Engineer: The target is a sulfurtransferase TusA family protein from an Actinomycetota bacterium, possibly a single domain of it: MSQSSEAEEVVIDARGLVCPHPVIALAQAANRAEPGSRLVLLADDPVATTDVPAWCRMREAQLLEVDRRPDHWRFVVSTTRPEGR

The starting design is a 68-residue minibinder: SEEDAERIRTDFIYFLIEGYEKIDISETKKAYEPIIRILKEKGYYELLEEIERTFKRFIKLVKEKIKQ

Predicted structure:
């Protein structure tokens, strides 16, 4: 019997919010999250497609996925360095 | 150039995130003013307008956080 708790996923619903609120919400969630957590940001402000990659570079977080959905963007970010450690 | 404008926007966003975490409008405004000056000098008026709107929204967010 195994636990999957080390693969946390935190969802930040920032749809309806405009820059800089979505990226600020992401940054706050990252500060609270356990290392190795996946952060999922939902945003419909197209500026998030610029801000989220920039934030990832600053914090040395990995941008794992950028999914375009019918009415928003979905970003998946990891707060730890690439696997293998 | 477009690369130059993106670099300026990235720096601006970084200052906003840090300013929100520290609840420090004064320091963030000090970083904001030189950015505005540079954008005017370079003629990046569309980015200038965006950054001005974004900064106003940032101020509202910080003030709402202080009220809580």
């Amino acid at each position: 019997m195994s636990q999957s708790s080390e693969a946390e996923e935190v969802v930040i619903d920032a749809r309806g919010l405009v820059c800089p609120h979505p990226v600020i919400a992401l940054a706050q969630a990252a500060n609270r999250a356990e290392p190795g957590s996946r952060l999922v940001l939902l945003a419909d402000d197209p500026v998030a497609t610029t801000d989220v990659p920039a934030w990832c570079r600053m914090r040395e977080a990995q941008l794992l996925e950028v999914d375009r959905r019918p009415d928003h963007w979905r970003f998946v970010v990891s707060t730890t360095r690439p696997e293998g450690r | 150039s477009e690369e130059d404008a993106e670099r300026i926007r990235t720096d601006f966003i970084y200052f906003l995130i840090e300013g929100y975490e520290k609840i420090d409008i004064s320091e963030t405004k000090k970083a904001y003013e030189p950015i505005i000056r540079i954008l005017k000098e370079k003629g990046y008026y569309e980015l200038l307008e965006e950054i001005e709107r974004t900064f106003k929204r940032f101020i509202k967010l910080v003030k709402e956080k202080i009220k809580q």

How does it sit?

Analyst: On binder helix 1, Arg9 forms a salt bridge with target Asp51, while Thr10, Ile13, Tyr14, Leu16, Ile17 and Tyr20 cover a largely nonpolar patch including target Pro20, Val23, Ile24, Ala54, Trp55 and Met58. On helix 3, Thr54, Arg57 and Leu61 meet the target from Val18 to His21. All structures, and all gains or losses in binding, are computed rather than measured. Each step modifies the template, the best design so far, and only an improvement replaces it.

Engineer: Does the R9L variant outperform the starting design at binding?

Analyst: No, it is predicted to underperform badly. Leucine cannot form the salt bridge to target Asp51, and no reliable pose emerges. That charge pair probably helps anchor the starting design.

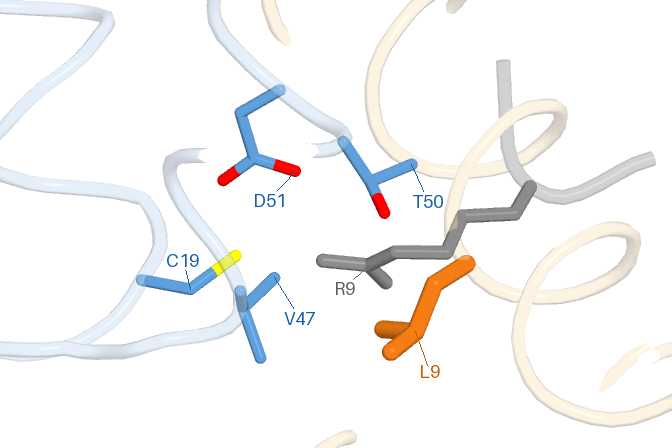
R9L near target Thr50 and Asp51, with the old side chain gray, the new one orange and target residues blue. These views use one predicted model apiece and draw its polar contacts as dashes; the text counts only contacts that most of the models share.

Engineer: Compared with the template, does R57D have improved binding?

Analyst: No, predicted binding declines sharply. Binder Arg57 rests against target Val18 and hydrogen-bonds to the Cys19 backbone. Aspartate instead meets target Pro20 and hydrogen-bonds to His21, and helix 1's contacts shift too. Losing the backbone bond may be the cost.

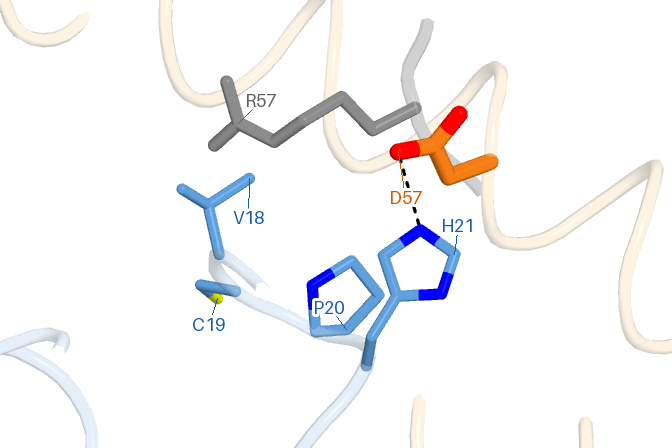
R57D beside target Val18, Cys19, Pro20 and His21.

Engineer: Does R9K+L61P improve binding, or is it a liability?

Analyst: It's a major predicted liability, with no dependable pose. Lysine keeps the charge that pairs with target Asp51, but has less reach. Proline replaces the leucine against target Pro20 and His21 and may distort helix 3. Either could be responsible.

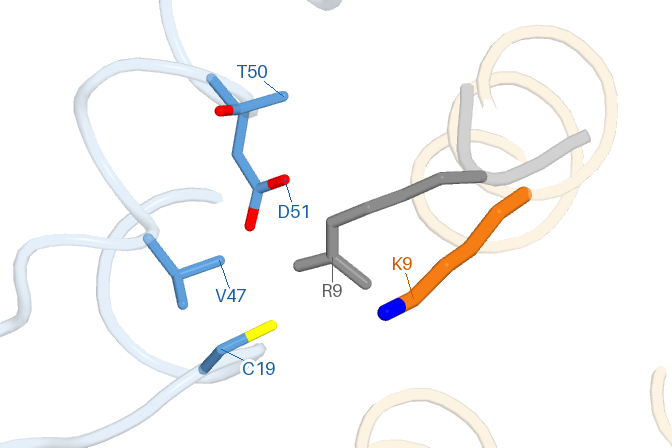
R9K, overlaid on the earlier pose, near target Val47, Thr50 and Asp51.

Engineer: Hypothetically, would T10I make binding worse or better?

Analyst: Neither, by prediction. Isoleucine lies against target Ala54 just as threonine does, so its added bulk seems to buy nothing. Elsewhere, binder Leu61 loses contact with target Pro20. Threonine stays.

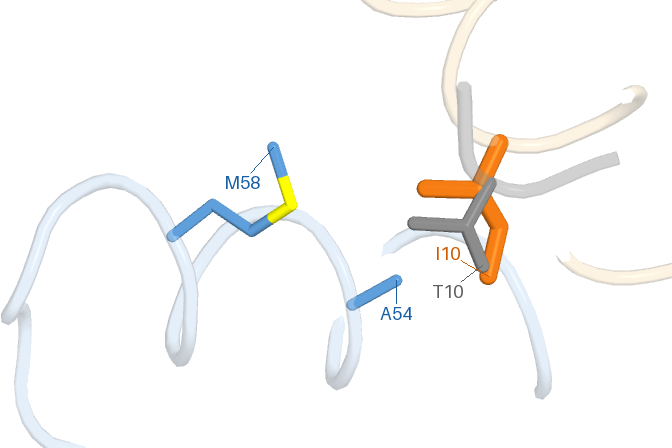
T10I beside target Ala54 and Met58.

Engineer: Does L16F+I17V outperform the template?

Analyst: No, it is expected to fall far short, and its placement is uncertain. In the template, Leu16 touches target Pro20, and Ile17 nestles among target Val23, Trp55 and Met58. Phenylalanine may crowd the first site, or valine underfill the second.

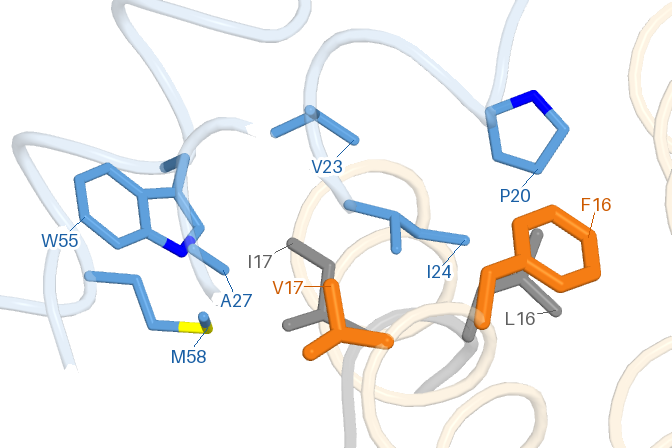
L16F+I17V among target Pro20, Val23, Trp55 and Met58.

Engineer: Against the template, is binding improved with I17Y?

Analyst: No, computed binding drops steeply, leaving no trustworthy pose. The nonpolar hollow formed by target Val23, Trp55 and Met58 accepts isoleucine, but probably not a large ring tipped with a hydroxyl.

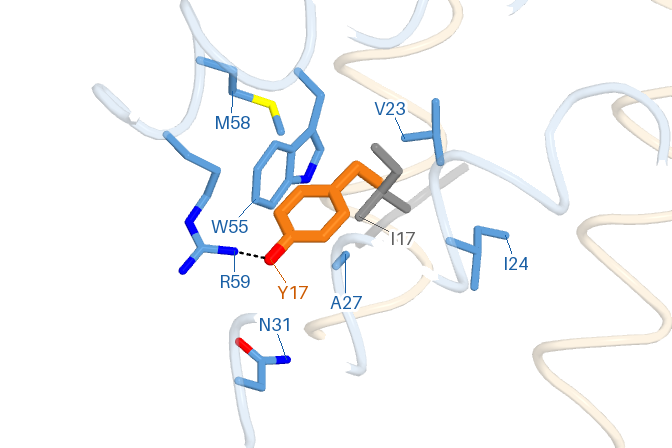
I17Y among target Val23, Ala27, Trp55 and Met58.

Engineer: Is E6N+L61N an improvement or a liability?

Analyst: A severe liability in the prediction, which finds no convincing pose. Binder Glu6 only grazes target Thr50, whereas Leu61 covers target Pro20 and His21. Making that leucine polar seems the likelier harm, though the mutations aren't separated.

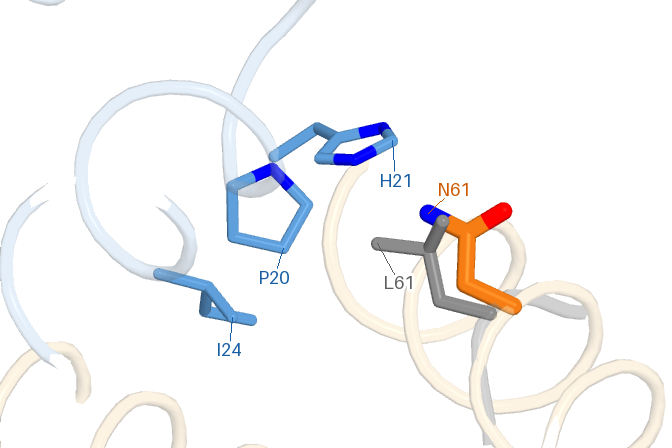
L61N, overlaid on the earlier pose, near target Pro20, His21 and Ile24.

Engineer: Would L16M+Y20K make binding worse or better?

Analyst: Much worse, as modelled, and the binder cannot be placed reliably. Its Leu16 meets target Pro20, and its Tyr20 lies over target Ile24 and Gln28. Flexible methionine and charged lysine may cover that surface poorly.

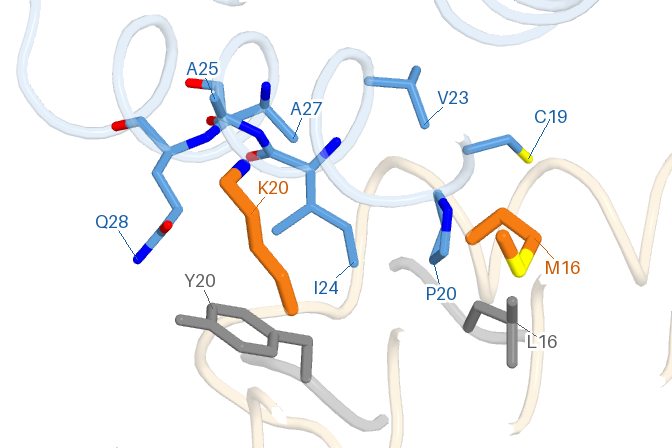
L16M+Y20K, overlaid on the earlier pose, near target Pro20, Ile24 and Gln28.

Engineer: Does I13L+I23A outperform the template?

Analyst: Yes, it is predicted to outperform, and becomes the template. Binder Ile13 contacts target Asp51; leucine also reaches target Val23 and Met58, although binder Leu16 leaves target Pro20. Branching farther from the backbone may suit this nonpolar patch. Binder position 23, in a loop, makes no lasting target contact either way, but could contribute indirectly.

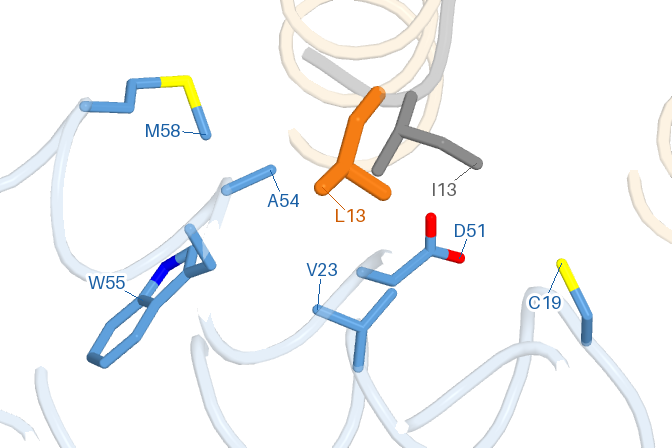
I13L among target Val23, Asp51, Trp55 and Met58.

Engineer: Compared with this new template, does R57Q+L61E bind better?

Analyst: No, predicted binding declines greatly. Binder Gln57 merely brushes target His21, giving up target Val18 and the Cys19 backbone bond, and binder Glu61 loses leucine's hold on target Pro20 and His21. A new salt bridge from binder Glu21 to target Arg59 apparently cannot make up for helix 3's losses.

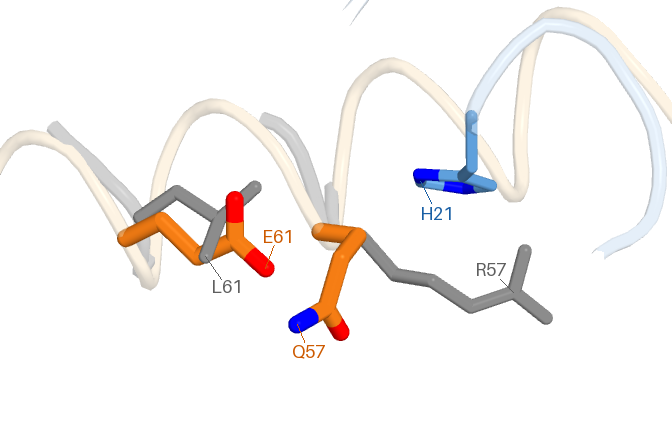
R57Q+L61E near target His21, with the old binder overlaid on the new pose.

Engineer: Does T10A improve binding, or is it a liability?

Analyst: It improves predicted binding and joins the template. Threonine here skims target Ala54, Arg57 and Met58, and alanine skims Ala54 and Met58, so contacts don't explain the gain. Alanine's small size or preference for helices might.

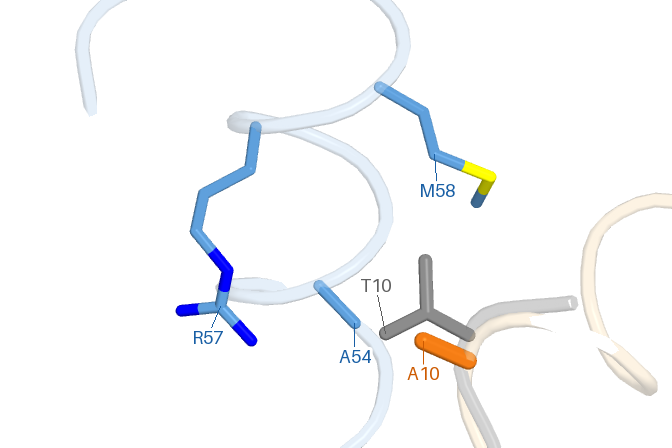
T10A near target Ala54, Arg57 and Met58.

Engineer: Hypothetically, would R9L+R57N make binding worse or better?

Analyst: Better, by prediction, and both carry forward. Binder Leu9 trades the salt bridge with target Asp51 for packing against target Thr50 and Ala54. Binder Asn57 leaves target Val18 but keeps the Cys19 backbone bond. Binder Glu3 now pairs with target Arg57, and binder Glu6 settles against target Pro53 and Ala54, while binder Leu13 and Ile17 shed some nonpolar contacts.

R9L alone does badly in the starting design, so its effect appears to depend on context. The earlier mutations, R57N or both may let helix 1 settle differently.

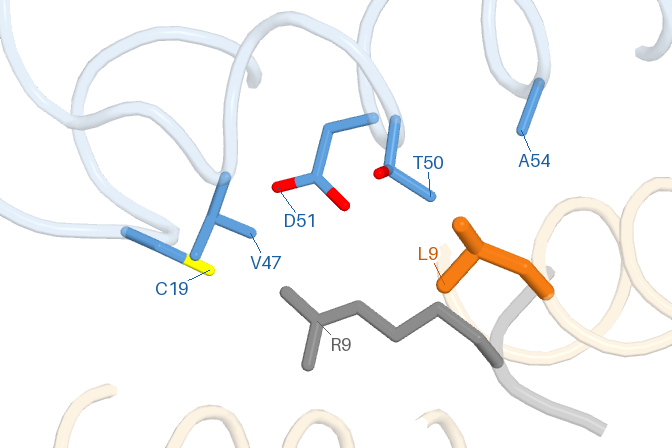
R9L near target Thr50, Asp51 and Ala54.

Engineer: Does E6Q+E21T outperform that template?

Analyst: No, they are predicted to perform alike, so the template stands. Binder Gln6 still lies against target Ala54 and Arg57, but loses the Pro53 contact and glutamate's salt bridge to that arginine. Binder Thr21 loses the hydrogen bond to target Gln28. Both polar links seem dispensable.

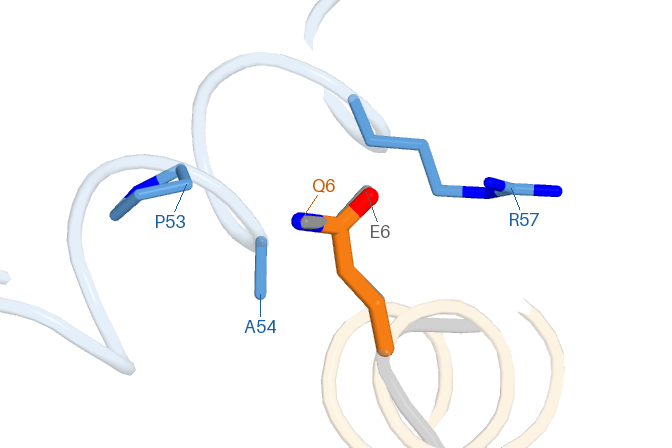
E6Q beside target Pro53, Ala54 and Arg57.

Engineer: Relative to the template, is binding improved with E3R+E6D?

Analyst: No, computed binding declines. Binder Arg3 puts a positive charge beside target Arg57 in place of a salt bridge, and the shorter Asp6 scarcely reaches target Ala54 and Arg57. Repulsion and lost packing could both contribute.

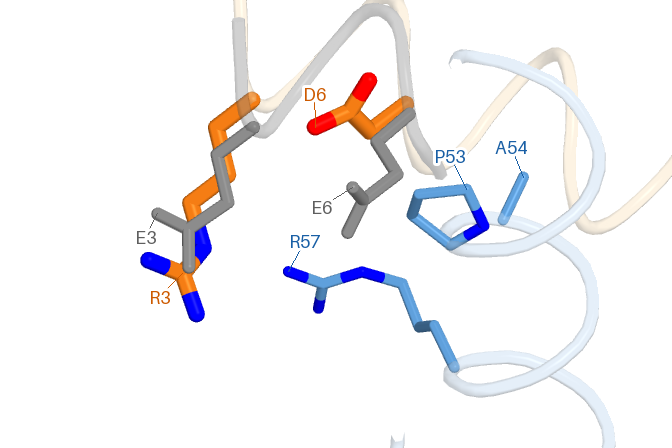
E3R+E6D near target Pro53, Ala54 and Arg57.

Engineer: Does I38K help binding, or is it a liability?

Analyst: Neither; it's predicted to be neutral and isn't kept. This position on binder helix 2 has no persistent target contact with either side chain, which probably explains the tolerance.

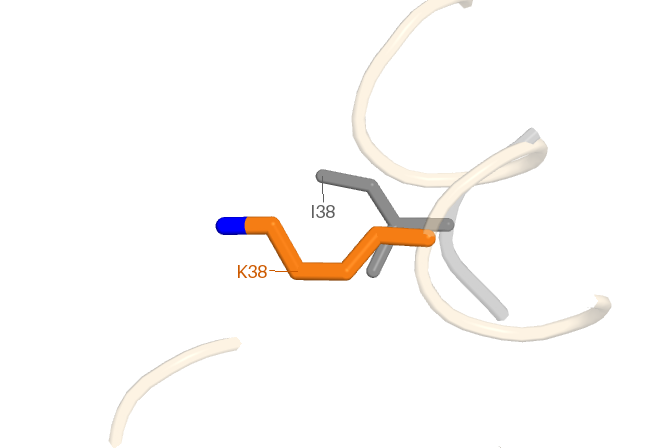
I38K, with no target residue near enough to be drawn.

Engineer: Would E6D+F58M make binding worse or better?

Analyst: Far worse, as modelled. Binder Asp6 keeps the salt bridge to target Arg57 but loses glutamate's packing, and binder Glu3 loses its own bridge. Binder position 58 only grazes target Pro20 with either residue. Aspartate may be too short, or methionine may support the binder's fold less well.

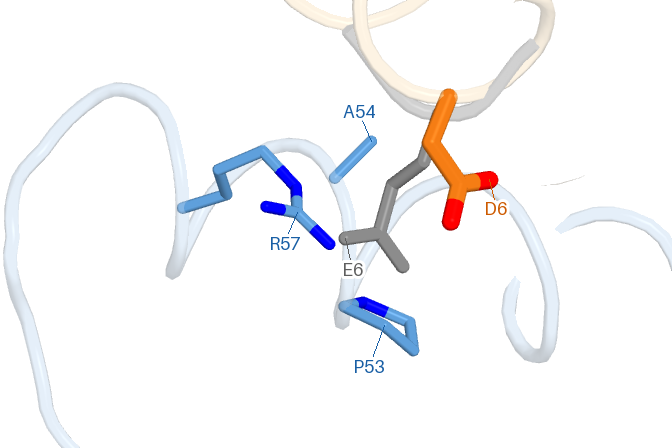
E6D beside target Pro53, Ala54 and Arg57.

Engineer: Does E50Y outperform the template?

Analyst: No, it is predicted to underperform. Binder Glu50, on helix 3, lies against target Val47 and Thr50, near the like-charged Asp51. Tyrosine removes that repulsion, hydrogen-bonds to target Asp51 and touches target Cys19 and Val47, though it leaves Thr50. That looks favorable, so the contacts don't explain the decline.

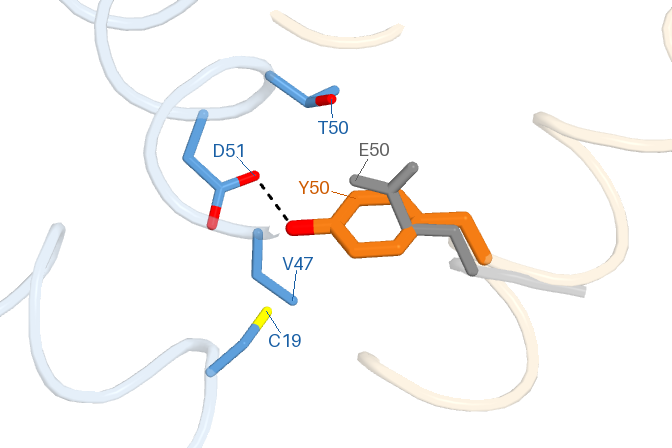
E50Y among target Cys19, Val47, Thr50 and Asp51.

Engineer: Which design is best overall?

Analyst: The one carrying R9L+T10A+I13L+I23A+R57N, with a confidently modelled interface and far better predicted binding than the start: SEEDAERILADFLYFLIEGYEKADISETKKAYEPIIRILKEKGYYELLEEIERTFKNFIKLVKEKIKQ

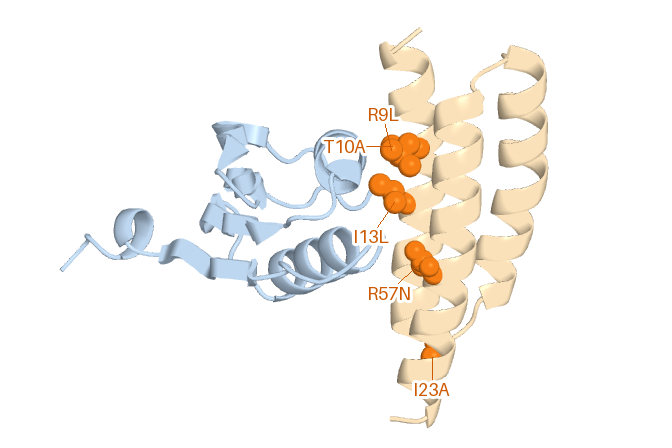
The final complex, with the target pale blue, the binder pale orange and side chains that differ from the start as orange spheres.

Engineer: What does this target want from a binder?

Analyst: The predictions favor a largely nonpolar face on helix 1. Binder Leu9, a small Ala10 and Leu13 gather around target Ala54, with Leu13 also reaching target Trp55, and binder Tyr14 rests on target Met58. Binder Leu16, Ile17 and Tyr20 cover target Pro20, Ile24 and Ala27. Leucine at position 9 is favored only alongside the other retained mutations. Near target Arg57, the preference seems to be for an acidic binder residue at 3 and the reach of glutamate or glutamine at 6.

On helix 3, they favor a hydrogen-bond donor at 57 that fits the target Cys19 backbone, as asparagine and arginine do, with binder Thr54 and Leu61 around target Pro20.

They disfavor tyrosine at binder positions 17 and 50 and aspartate at 57. Less certainly, since these mutations come in pairs, they argue against arginine at 3, aspartate at 6, disturbing Leu16 or Tyr20, and proline or polar residues at 61.